# Fitting a nanobody to a DUF1819 family protein

A surface that mixes charged and oily groups poses an awkward problem: a binder gains by covering the hydrophobic side chains, but pays for every neighboring charge it strips of water without supplying a partner. Our target, a DUF1819 family protein from Liquorilactobacillus (possibly just one domain of it), presents such a surface. Across helices and a short loop, acidic and basic residues sit beside leucine, isoleucine and phenylalanine.

Target sequence: MAKYSASIVSHALWFSEFKEYLNLYLAEKTIDEINELSDDENFLQLKTKKRARQVSRILGNRIQKIDKSILKLFPQLDVSNQKIVDLLGIMLNSQLFSEFLYETYRQEMILGDMKLENFEIQSFFNQKQMENKQVEAWTDQTIKRLKGSFKTFLREASLTKPAKDYDIVTPVLLDHRLHNLMLQHNLEYYLAALEGH

Starting nanobody (VHH): QVQLVESGGGLVQAGGSLRLSCAASGSFDSSFPTGWYRQAPGKQRDFLAVIRPSGGPKYADSVKGRFTISRDNAKNTAYLQMNSLKVEDTAVYYCAAVDAQTNDQIYWGQGTQVTVSS

Folding the sequences together gives this model.
């Protein structure tokens, strides 16, 4: 039985911050050292010290879930693929978001019109509420915020482009080195979600 | 192995109606997403409609309000009800289904011709 969390409602891709954090990690600082630096100096330049602490730990959690070989490849990737590595960190820390990509985003590439419409996003949450008592207990406001966050993650990662009444699905062209490393690390589910396989 | 067979195509006057059927055989599960596409000569295949196990059906803008996709699970058959047909709807119509048990592989039917005369 899956355990889902709604904590992601306050999250963003934080791509610039992710790059800065990762630079320190690749320079051999530990996650704890980087988080202490964020606490002491707000090197991510976020609006408040409280926000800096929260974001730093979230970014550290993303990096901890990604194999170091993928992280070492990151500086050689173009911006589109770098954003995908950041997004992969989100997927690896959120089963709900991963399932949204696999079950709802991906289906437009398999059997659909490459448009991600609001009713399809709502249908994903309706199905999860039917299947899971924790999700059934979430408020309508929580669901609304999750839908907004999921759309924003996709847009920031360039996996969608906003249109008037829907988002256009714009699948990533994965760097072959990133693709191969993901296969080597048993990330086929995430590859399928991103590429439509 | 899933096989899809379309039927119900033919010649119809503009403003008329047709109902296409997509009968599935083999290891077909009523939970499989099922869709309709069409292809006119010299054009790319166009999405028309899809019905999924959860959520409502989805339609292309060009057919919204005129076409209705439905499914009869007891007969393993999907339907496309086409009303207010226009000459521009002339095409070969294909059904497709996604088999979740075979890693979401897409199966296509052979196609059925629809010709709308003015």
């Amino acid at each position: 039985m899956a355990k889902y969390s709604a904590s992601i409602v306050s999250h963003a891709l934080w791509f610039s911050e992710f790059k800065e954090y990762l630079n320190l990690y690749l320079a051999e600082k530990t996650i704890d050292e980087i988080n202490e630096l964020s606490d002491d100096e707000n090197f991510l330049q976020l609006k408040t010290k409280k926000r800096a602490r929260q974001v730093s730990r979230i970014l550290g959690n993303r990096i901890q879930k990604i194999d170091k070989s993928i992280l070492k490849l990151f500086p050689q990737l173009d911006v589109s693929n770098q954003k995908i590595v950041d997004l992969l960190g989100i997927m690896l820390n959120s089963q709900l978001f991963s399932e949204f990509l696999y079950e709802t985003y991906r289906q437009e590439m398999i059997l659909g019109d490459m448009k991600l419409e609001n009713f399809e996003i709502q249908s994903f949450f309706n199905q999860k509420q039917m299947e899971n008592k924790q999700v059934e207990a979430w408020t309508d406001q929580t669901i609304k915020r999750l839908k907004g966050s999921f759309k924003t993650f996709l847009r920031e990662a360039s996996l969608t482009k906003p249109a008037k009444d829907y988002d256009i699905v714009t699948p990533v062209l994965l760097d072959h080195r990133l693709h191969n490393l993901m296969l080597q690390h048993n990330l086929e589910y995430y590859l399928a979600a991103l590429e439509g396989h | 192995q899933v096989q899809l067979v379309e039927s119900g195509g033919g010649l119809v006057q503009a403003g008329g109606s047709l109902r296409l059927s997509c009968a599935a055989s083999g290891s077909f599960d009523s939970s499989f997403p099922t869709g309709w596409y069409r292809q006119a000569p010299g054009k790319q295949r166009d999405f028309l409609a899809v019905i999924r196990p959860s959520g409502g059906p989805k339609y292309a803008d060009s057919v919204k309000g005129r076409f209705t996709i439905s499914r009869d699970n007891a007969k393993n058959t999907a339907y496309l009800q086409m009303n207010s047909l226009k000459v521009e709807d002339t095409a070969v119509y294909y059904c497709a289904a996604v088999d979740a048990q075979t890693n979401d592989q897409i199966y296509w039917g052979q196609g059925t011709q629809v010709t709308v005369s003015s």

Numbering is sequential along each chain, not by an antibody scheme. All structures and binding effects here are computed, and none has been tested experimentally.

At the start, the binder's framework residues Tyr37 and Phe47 cover the target's Leu111, Gly112 and Asp113, while its Lys58 forms salt bridges with the target's Glu108, Asp113, Glu117 and Glu120. Each mutant is built from, and compared with, the best design so far, which we call the parent.

## 1. S54D and A100Y

The binder's Ser54, in CDR2, grazes the target's Ser123 and Gln127. Ala100, in CDR3, has no consistent partner.

Predicted target engagement falls sharply relative to the parent. The mutant has no reliable bound arrangement, so we cannot read its contacts or tell whether the new charge or the new ring is responsible.

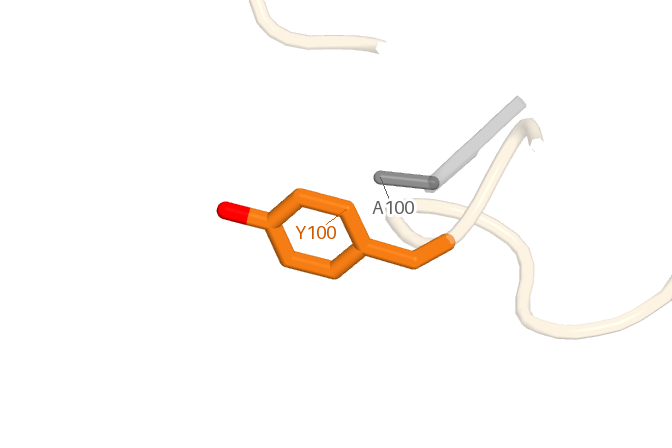
A100Y laid onto the parent's pose, with the old side chain gray and the new one orange; target residues, blue in these close-ups, are too distant to appear. Dashes in these pictures mark polar contacts in a single prediction; the discussion ignores those that don't recur across predictions.

## 2. G35I and R52Q

Gly35, in CDR1, brushes the target's Leu111. Arg52, in CDR2, lies along the target's Gln107, hydrogen-bonds to it and to the Leu111 backbone, and forms salt bridges with Glu108 and Glu120.

The mutant is predicted to underperform the parent badly, and its placement is uncertain. Glutamine cannot form salt bridges, and isoleucine may crowd Leu111, but the two effects cannot be separated.

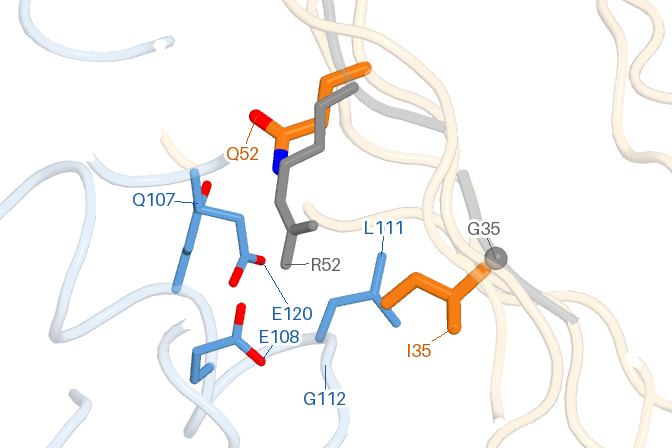
R52Q and G35I laid onto the parent's pose, near target Gln107, Glu108, Leu111 and Glu120.

## 3. T34I and R52K

Thr34, in CDR1, lightly touches the target's Leu111. Lysine keeps the charge with which Arg52 meets the target's glutamates, but lacks its flat guanidinium group.

The pair is computed to be strongly unfavorable, with no dependable binding geometry. Lysine may fail to reproduce arginine's hydrogen bonds, or Ile34 may disturb CDR1.

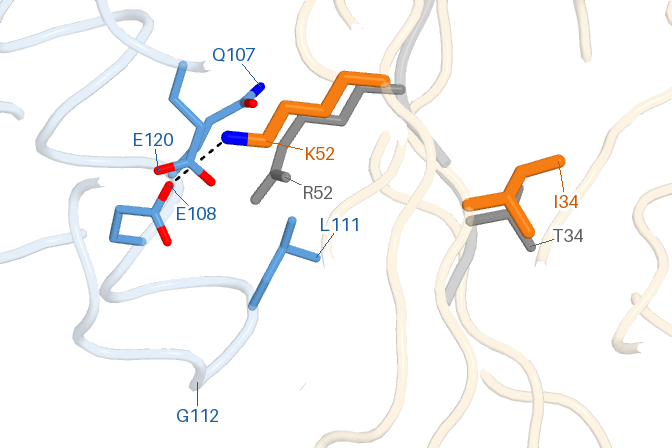
R52K and T34I near target Gln107, Glu108, Leu111 and Glu120.

## 4. P33G and I106Y

Pro33, in CDR1, just reaches the target's Leu111. The binder's Ile106, in CDR3, skims the target's Ile110.

In silico, these mutations should greatly lower affinity. No trustworthy complex emerges. Glycine could loosen CDR1, and tyrosine could be too large beside Ile110, but neither idea is tested separately here.

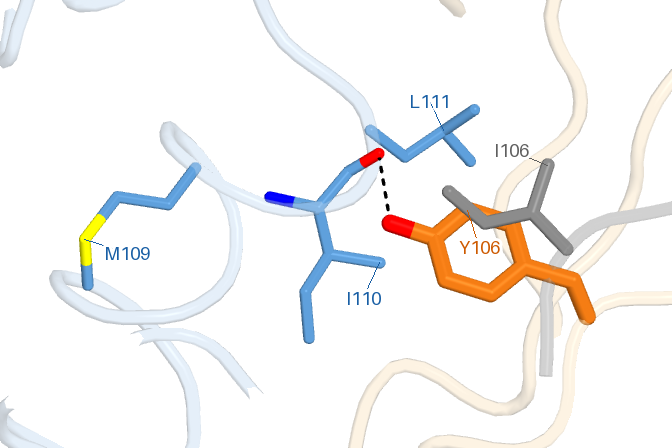
I106Y beside target Met109, Ile110 and Leu111.

## 5. R52Q and S54L

Both mutations lie in CDR2, where Arg52 holds its polar network and Ser54 sits near the target's Ser123 and Gln127.

Modeled association is heavily disfavored relative to the parent, and the binder finds no convincing position. R52Q is shared with mutant 2, which casts suspicion on glutamine, though each time it has a companion that could be responsible.

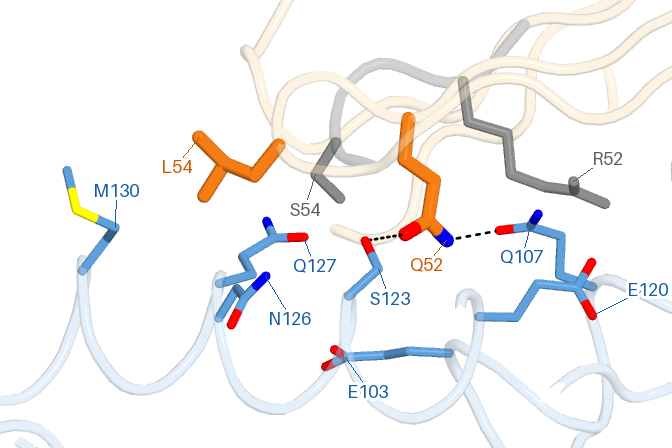
R52Q and S54L near target Gln107, Glu120, Ser123, Asn126 and Gln127.

## 6. S54N and D104G

Ser54 has only its glancing contacts. Asp104, in CDR3, rests against the target's Arg106 and Ile110 and forms a salt bridge with that arginine.

Predicted binding seems weaker than the parent's. Asn54 lies against the target's Gln127, and its backbone hydrogen-bonds to Ser123. Gly104 only skims the target's Arg106, Ile110 and His197, while the binder's Ala100 gains a backbone hydrogen bond to Arg106. These gains may not repay the lost salt bridge in this setting, or asparagine may carry its own cost.

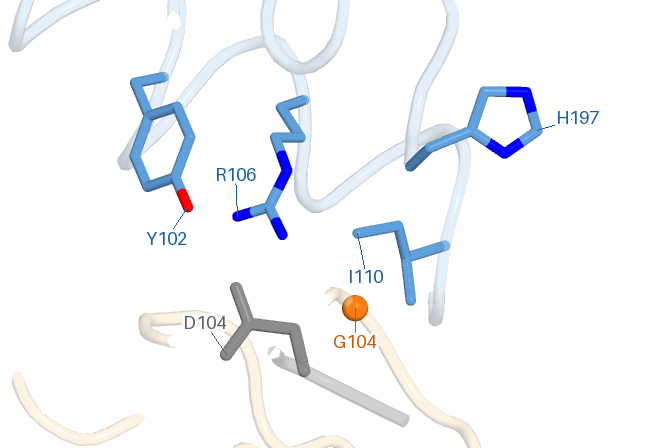
D104G near target Tyr102, Arg106, Ile110 and His197.

## 7. S54D

This mutation alone places a carboxylate where the binder's Ser54 approaches the target's Ser123 and Gln127.

Computed engagement drops far below the parent's, leaving no reliable complex. S54D is therefore enough to account for mutant 1, and A100Y remains unjudged. Since the similarly sized but neutral asparagine still allowed a defined complex, charge is the likely trouble, perhaps through repulsion from the target's nearby acidic residues.

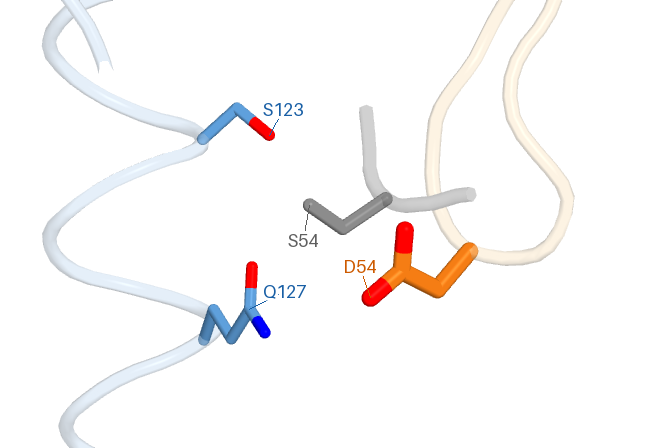
S54D laid onto the parent's pose, beside target Ser123 and Gln127.

## 8. V98L and Q101K

In CDR3, Val98 sits against the target's Ile110 and Leu111, while Gln101 has no lasting contact.

The mutant is predicted to outperform the parent and takes its place, carrying both mutations forward. Leu98 lies against the target's Gln107 and Ile110, and Lys101 has no stable partner. The binder's Asp104 gains contact and a hydrogen bond with the target's Tyr102, while Arg52 stops lying along Gln107. Leucine's longer reach may suit this helix, and lysine's charge may suit the acidic surface, but neither can claim the credit alone.

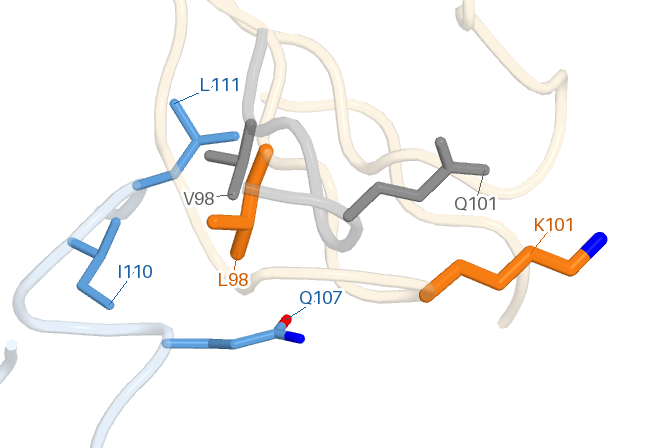
V98L and Q101K, with target Gln107, Ile110 and Leu111.

## 9. G35Y and V50I

Gly35 brushes the target's Leu111, and Val50, in CDR2, presses against it. Both mutations add bulk there.

The modeled effect is severely unfavorable, and the binder cannot be placed with confidence. Like mutant 2, this one enlarges Gly35, suggesting little spare room around Leu111, although V50I may contribute.

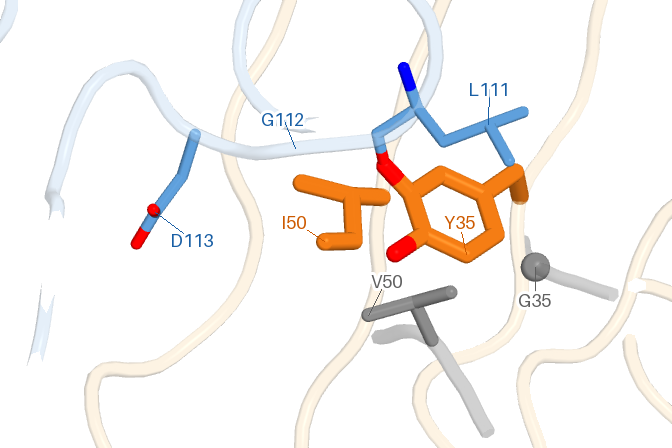
G35Y and V50I near target Leu111, Gly112 and Asp113.

## 10. R52L

In the current parent, Arg52 hydrogen-bonds to the target's Gln107 and the Leu111 backbone, and forms a salt bridge with Glu108. Leucine can do none of this.

In silico, R52L should raise affinity, and this mutant becomes the parent. Leu52 nestles against the target's Phe119, Glu120 and Ser123. The binder's Pro33 now meets Gln107, Leu98 reaches Leu111, and Tyr37 moves its hydrogen bond from the Gly112 backbone to that of Leu111. The binder's Val50 loses Leu111, and its Asp61 loses a salt bridge to the target's Lys115.

Arginine's network is thus dispensable in this parent. Leucine probably compensates with hydrophobic contact at Phe119, which the more polar glutamine and lysine would supply less well.

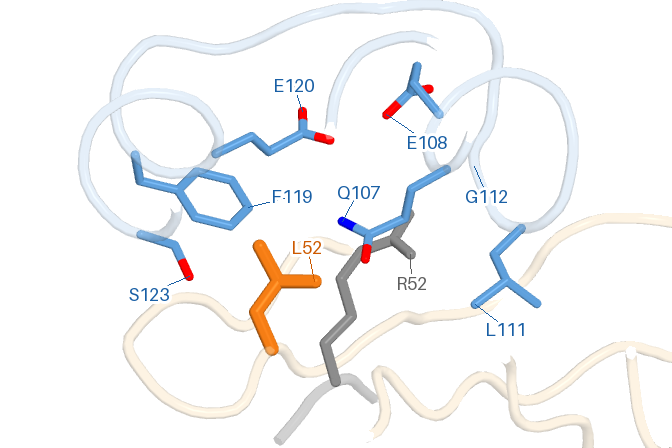
R52L among target Gln107, Glu108, Leu111, Phe119, Glu120 and Ser123.

## 11. S54D and L98F

Ser54 now rests against the target's Ser123 and Asn126, with its backbone hydrogen-bonded to the latter. Leu98 spans the target's Gln107, Ile110 and Leu111.

Predicted association is strongly disfavored, with no credible bound geometry. S54D did as much by itself in an earlier parent, so we learn little about phenylalanine.

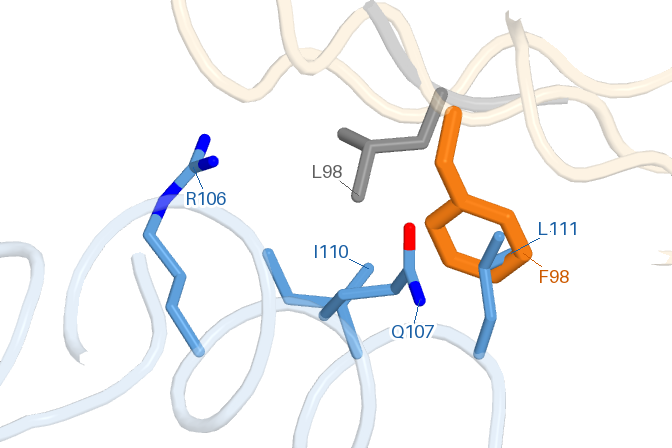
L98F laid onto the parent's pose, near target Arg106, Gln107, Ile110 and Leu111.

## 12. P33G

Pro33 now lies against the target's Gln107. Glycine removes its ring and frees the backbone.

Computed binding seems weaker than the parent's. Gly33 only grazes the target's Gln107 and Leu111, and the binder's Leu52 loses Phe119. In exchange, Val50 regains Leu111, and Leu98 gains contact with the target's Arg106 and a backbone hydrogen bond to Gln107. Proline probably supplies both contact surface and stiffness, and its loss may also have contributed to mutant 4.

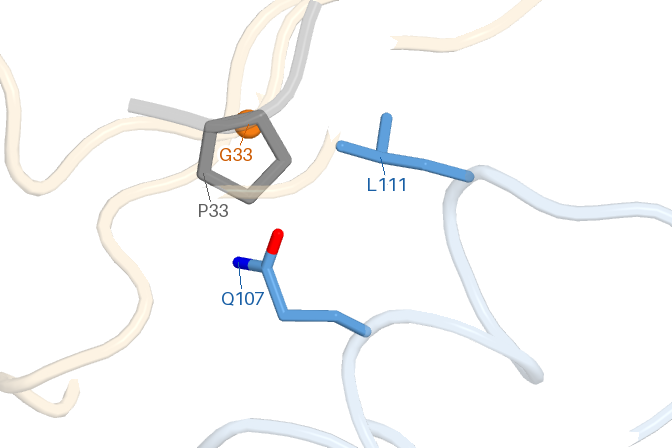
P33G beside target Gln107 and Leu111.

## 13. S31I and L98F

Ser31, in CDR1, lightly touches the target's Gln127, while Leu98 covers its Gln107, Ile110 and Leu111.

Predicted engagement is greatly reduced. Ile31 finds no consistent partner, and Phe98 keeps only Leu111. The binder's Leu52 loses Phe119 and Glu120, and its Lys101 loses a contact the parent makes with the target's Glu103, though Lys58 gains a salt bridge to Glu117. The rigid ring may fit poorly and shift the binder, but S31I cannot be cleared.

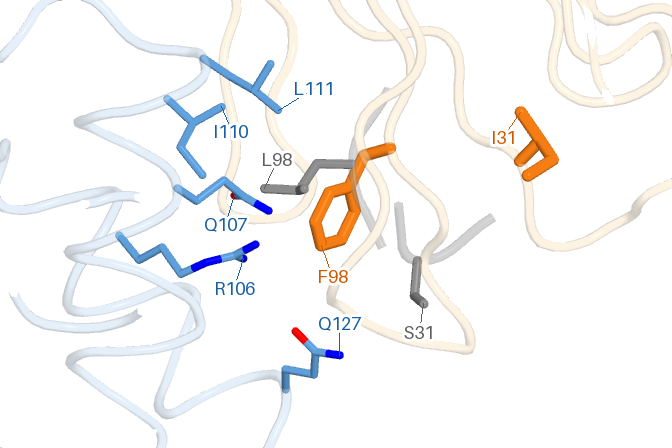
L98F and S31I, with target Arg106, Gln107, Ile110, Leu111 and Gln127.

## 14. L98Y and A100H

Both mutations put rings into CDR3, where Leu98 covers the target's Gln107, Ile110 and Leu111, and Ala100 now rests on its Glu103.

The mutant is expected to underperform the parent by a wide margin, and its position on the target is unresolved. Every mutant with an aromatic residue at 98 fares badly, which suggests a shape restriction, although each carries another mutation.

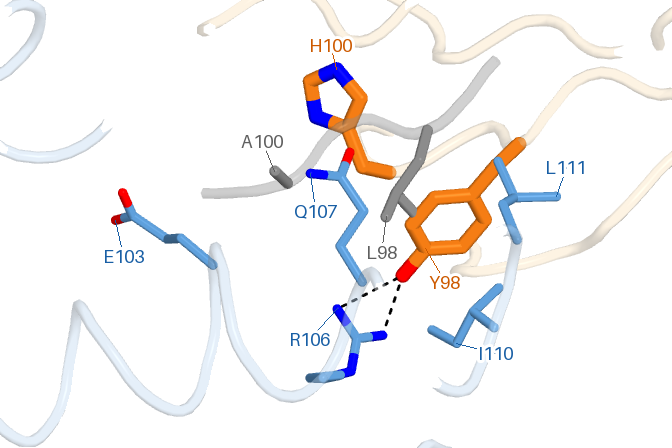
L98Y and A100H near target Glu103, Arg106, Gln107, Ile110 and Leu111.

## 15. P57T and D104G

Pro57, in CDR2, skims the target's Phe119. Asp104 now makes only marginal contact with the target's Tyr102, Arg106 and His197.

The pair is predicted to be favorable, and both mutations are kept. Thr57 still only skims Phe119, but the Gly104 backbone hydrogen-bonds to Arg106. The binder's Pro33 gains contact with Leu111, and its Ser54 hydrogen-bonds to the target's Ser123. Unlike in mutant 6, Asp104 has no salt bridge to give up, which may make glycine affordable. The accompanying mutation also differs, however, and the contacts do not explain any role for threonine.

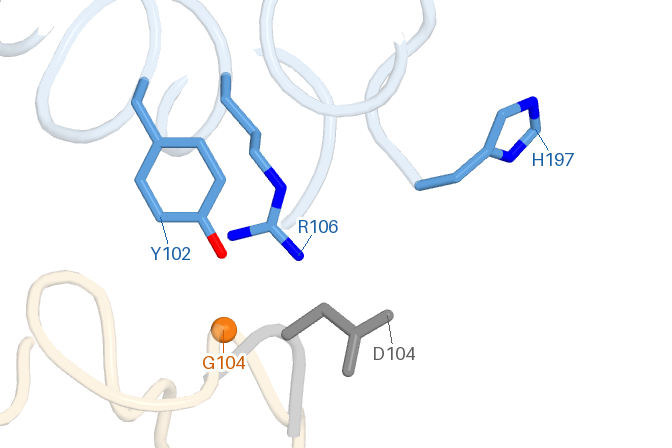
D104G near target Tyr102, Arg106 and His197.

## What this target wants

Mutant 15 is the best design overall, carrying R52L, P57T, V98L, Q101K and D104G. Its interface is modeled with confidence, and it is predicted to bind far better than the starting nanobody.

Final sequence: QVQLVESGGGLVQAGGSLRLSCAASGSFDSSFPTGWYRQAPGKQRDFLAVILPSGGTKYADSVKGRFTISRDNAKNTAYLQMNSLKVEDTAVYYCAALDAKTNGQIYWGQGTQVTVSS

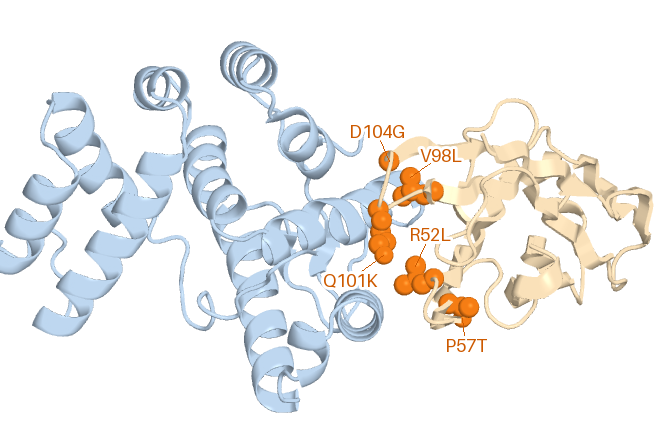
The final complex, with the target pale blue, the binder pale orange and the side chains that differ from the start as orange spheres.

The predictions favor compact nonpolar side chains over the target's Gln107, Ile110 and Leu111, supplied by the binder's Pro33, Leu98 and Ile106, along with leucine at 52 against the target's Phe119 and Glu120. The framework aromatics Tyr37 and Phe47 cover the target's Leu111 through Asp113.

Positive charge complements the target's acidic residues: the binder's Lys58 pairs with Glu108, Asp113 and Glu120, and its Lys101 ends up paired with Glu131. Neither lysine's contribution is tested alone, nor is that of the framework aromatics. A small, neutral serine at 54 suits the target's Ser123, and glycine at 104 can meet Arg106 through its backbone, though its value depends on context.

The predictions argue most clearly against aspartate at binder position 54 and glycine at 33. With less certainty, because these mutations always come paired, they also disfavor bulk at 35, aromatic rings at 98, and glutamine or lysine at 52.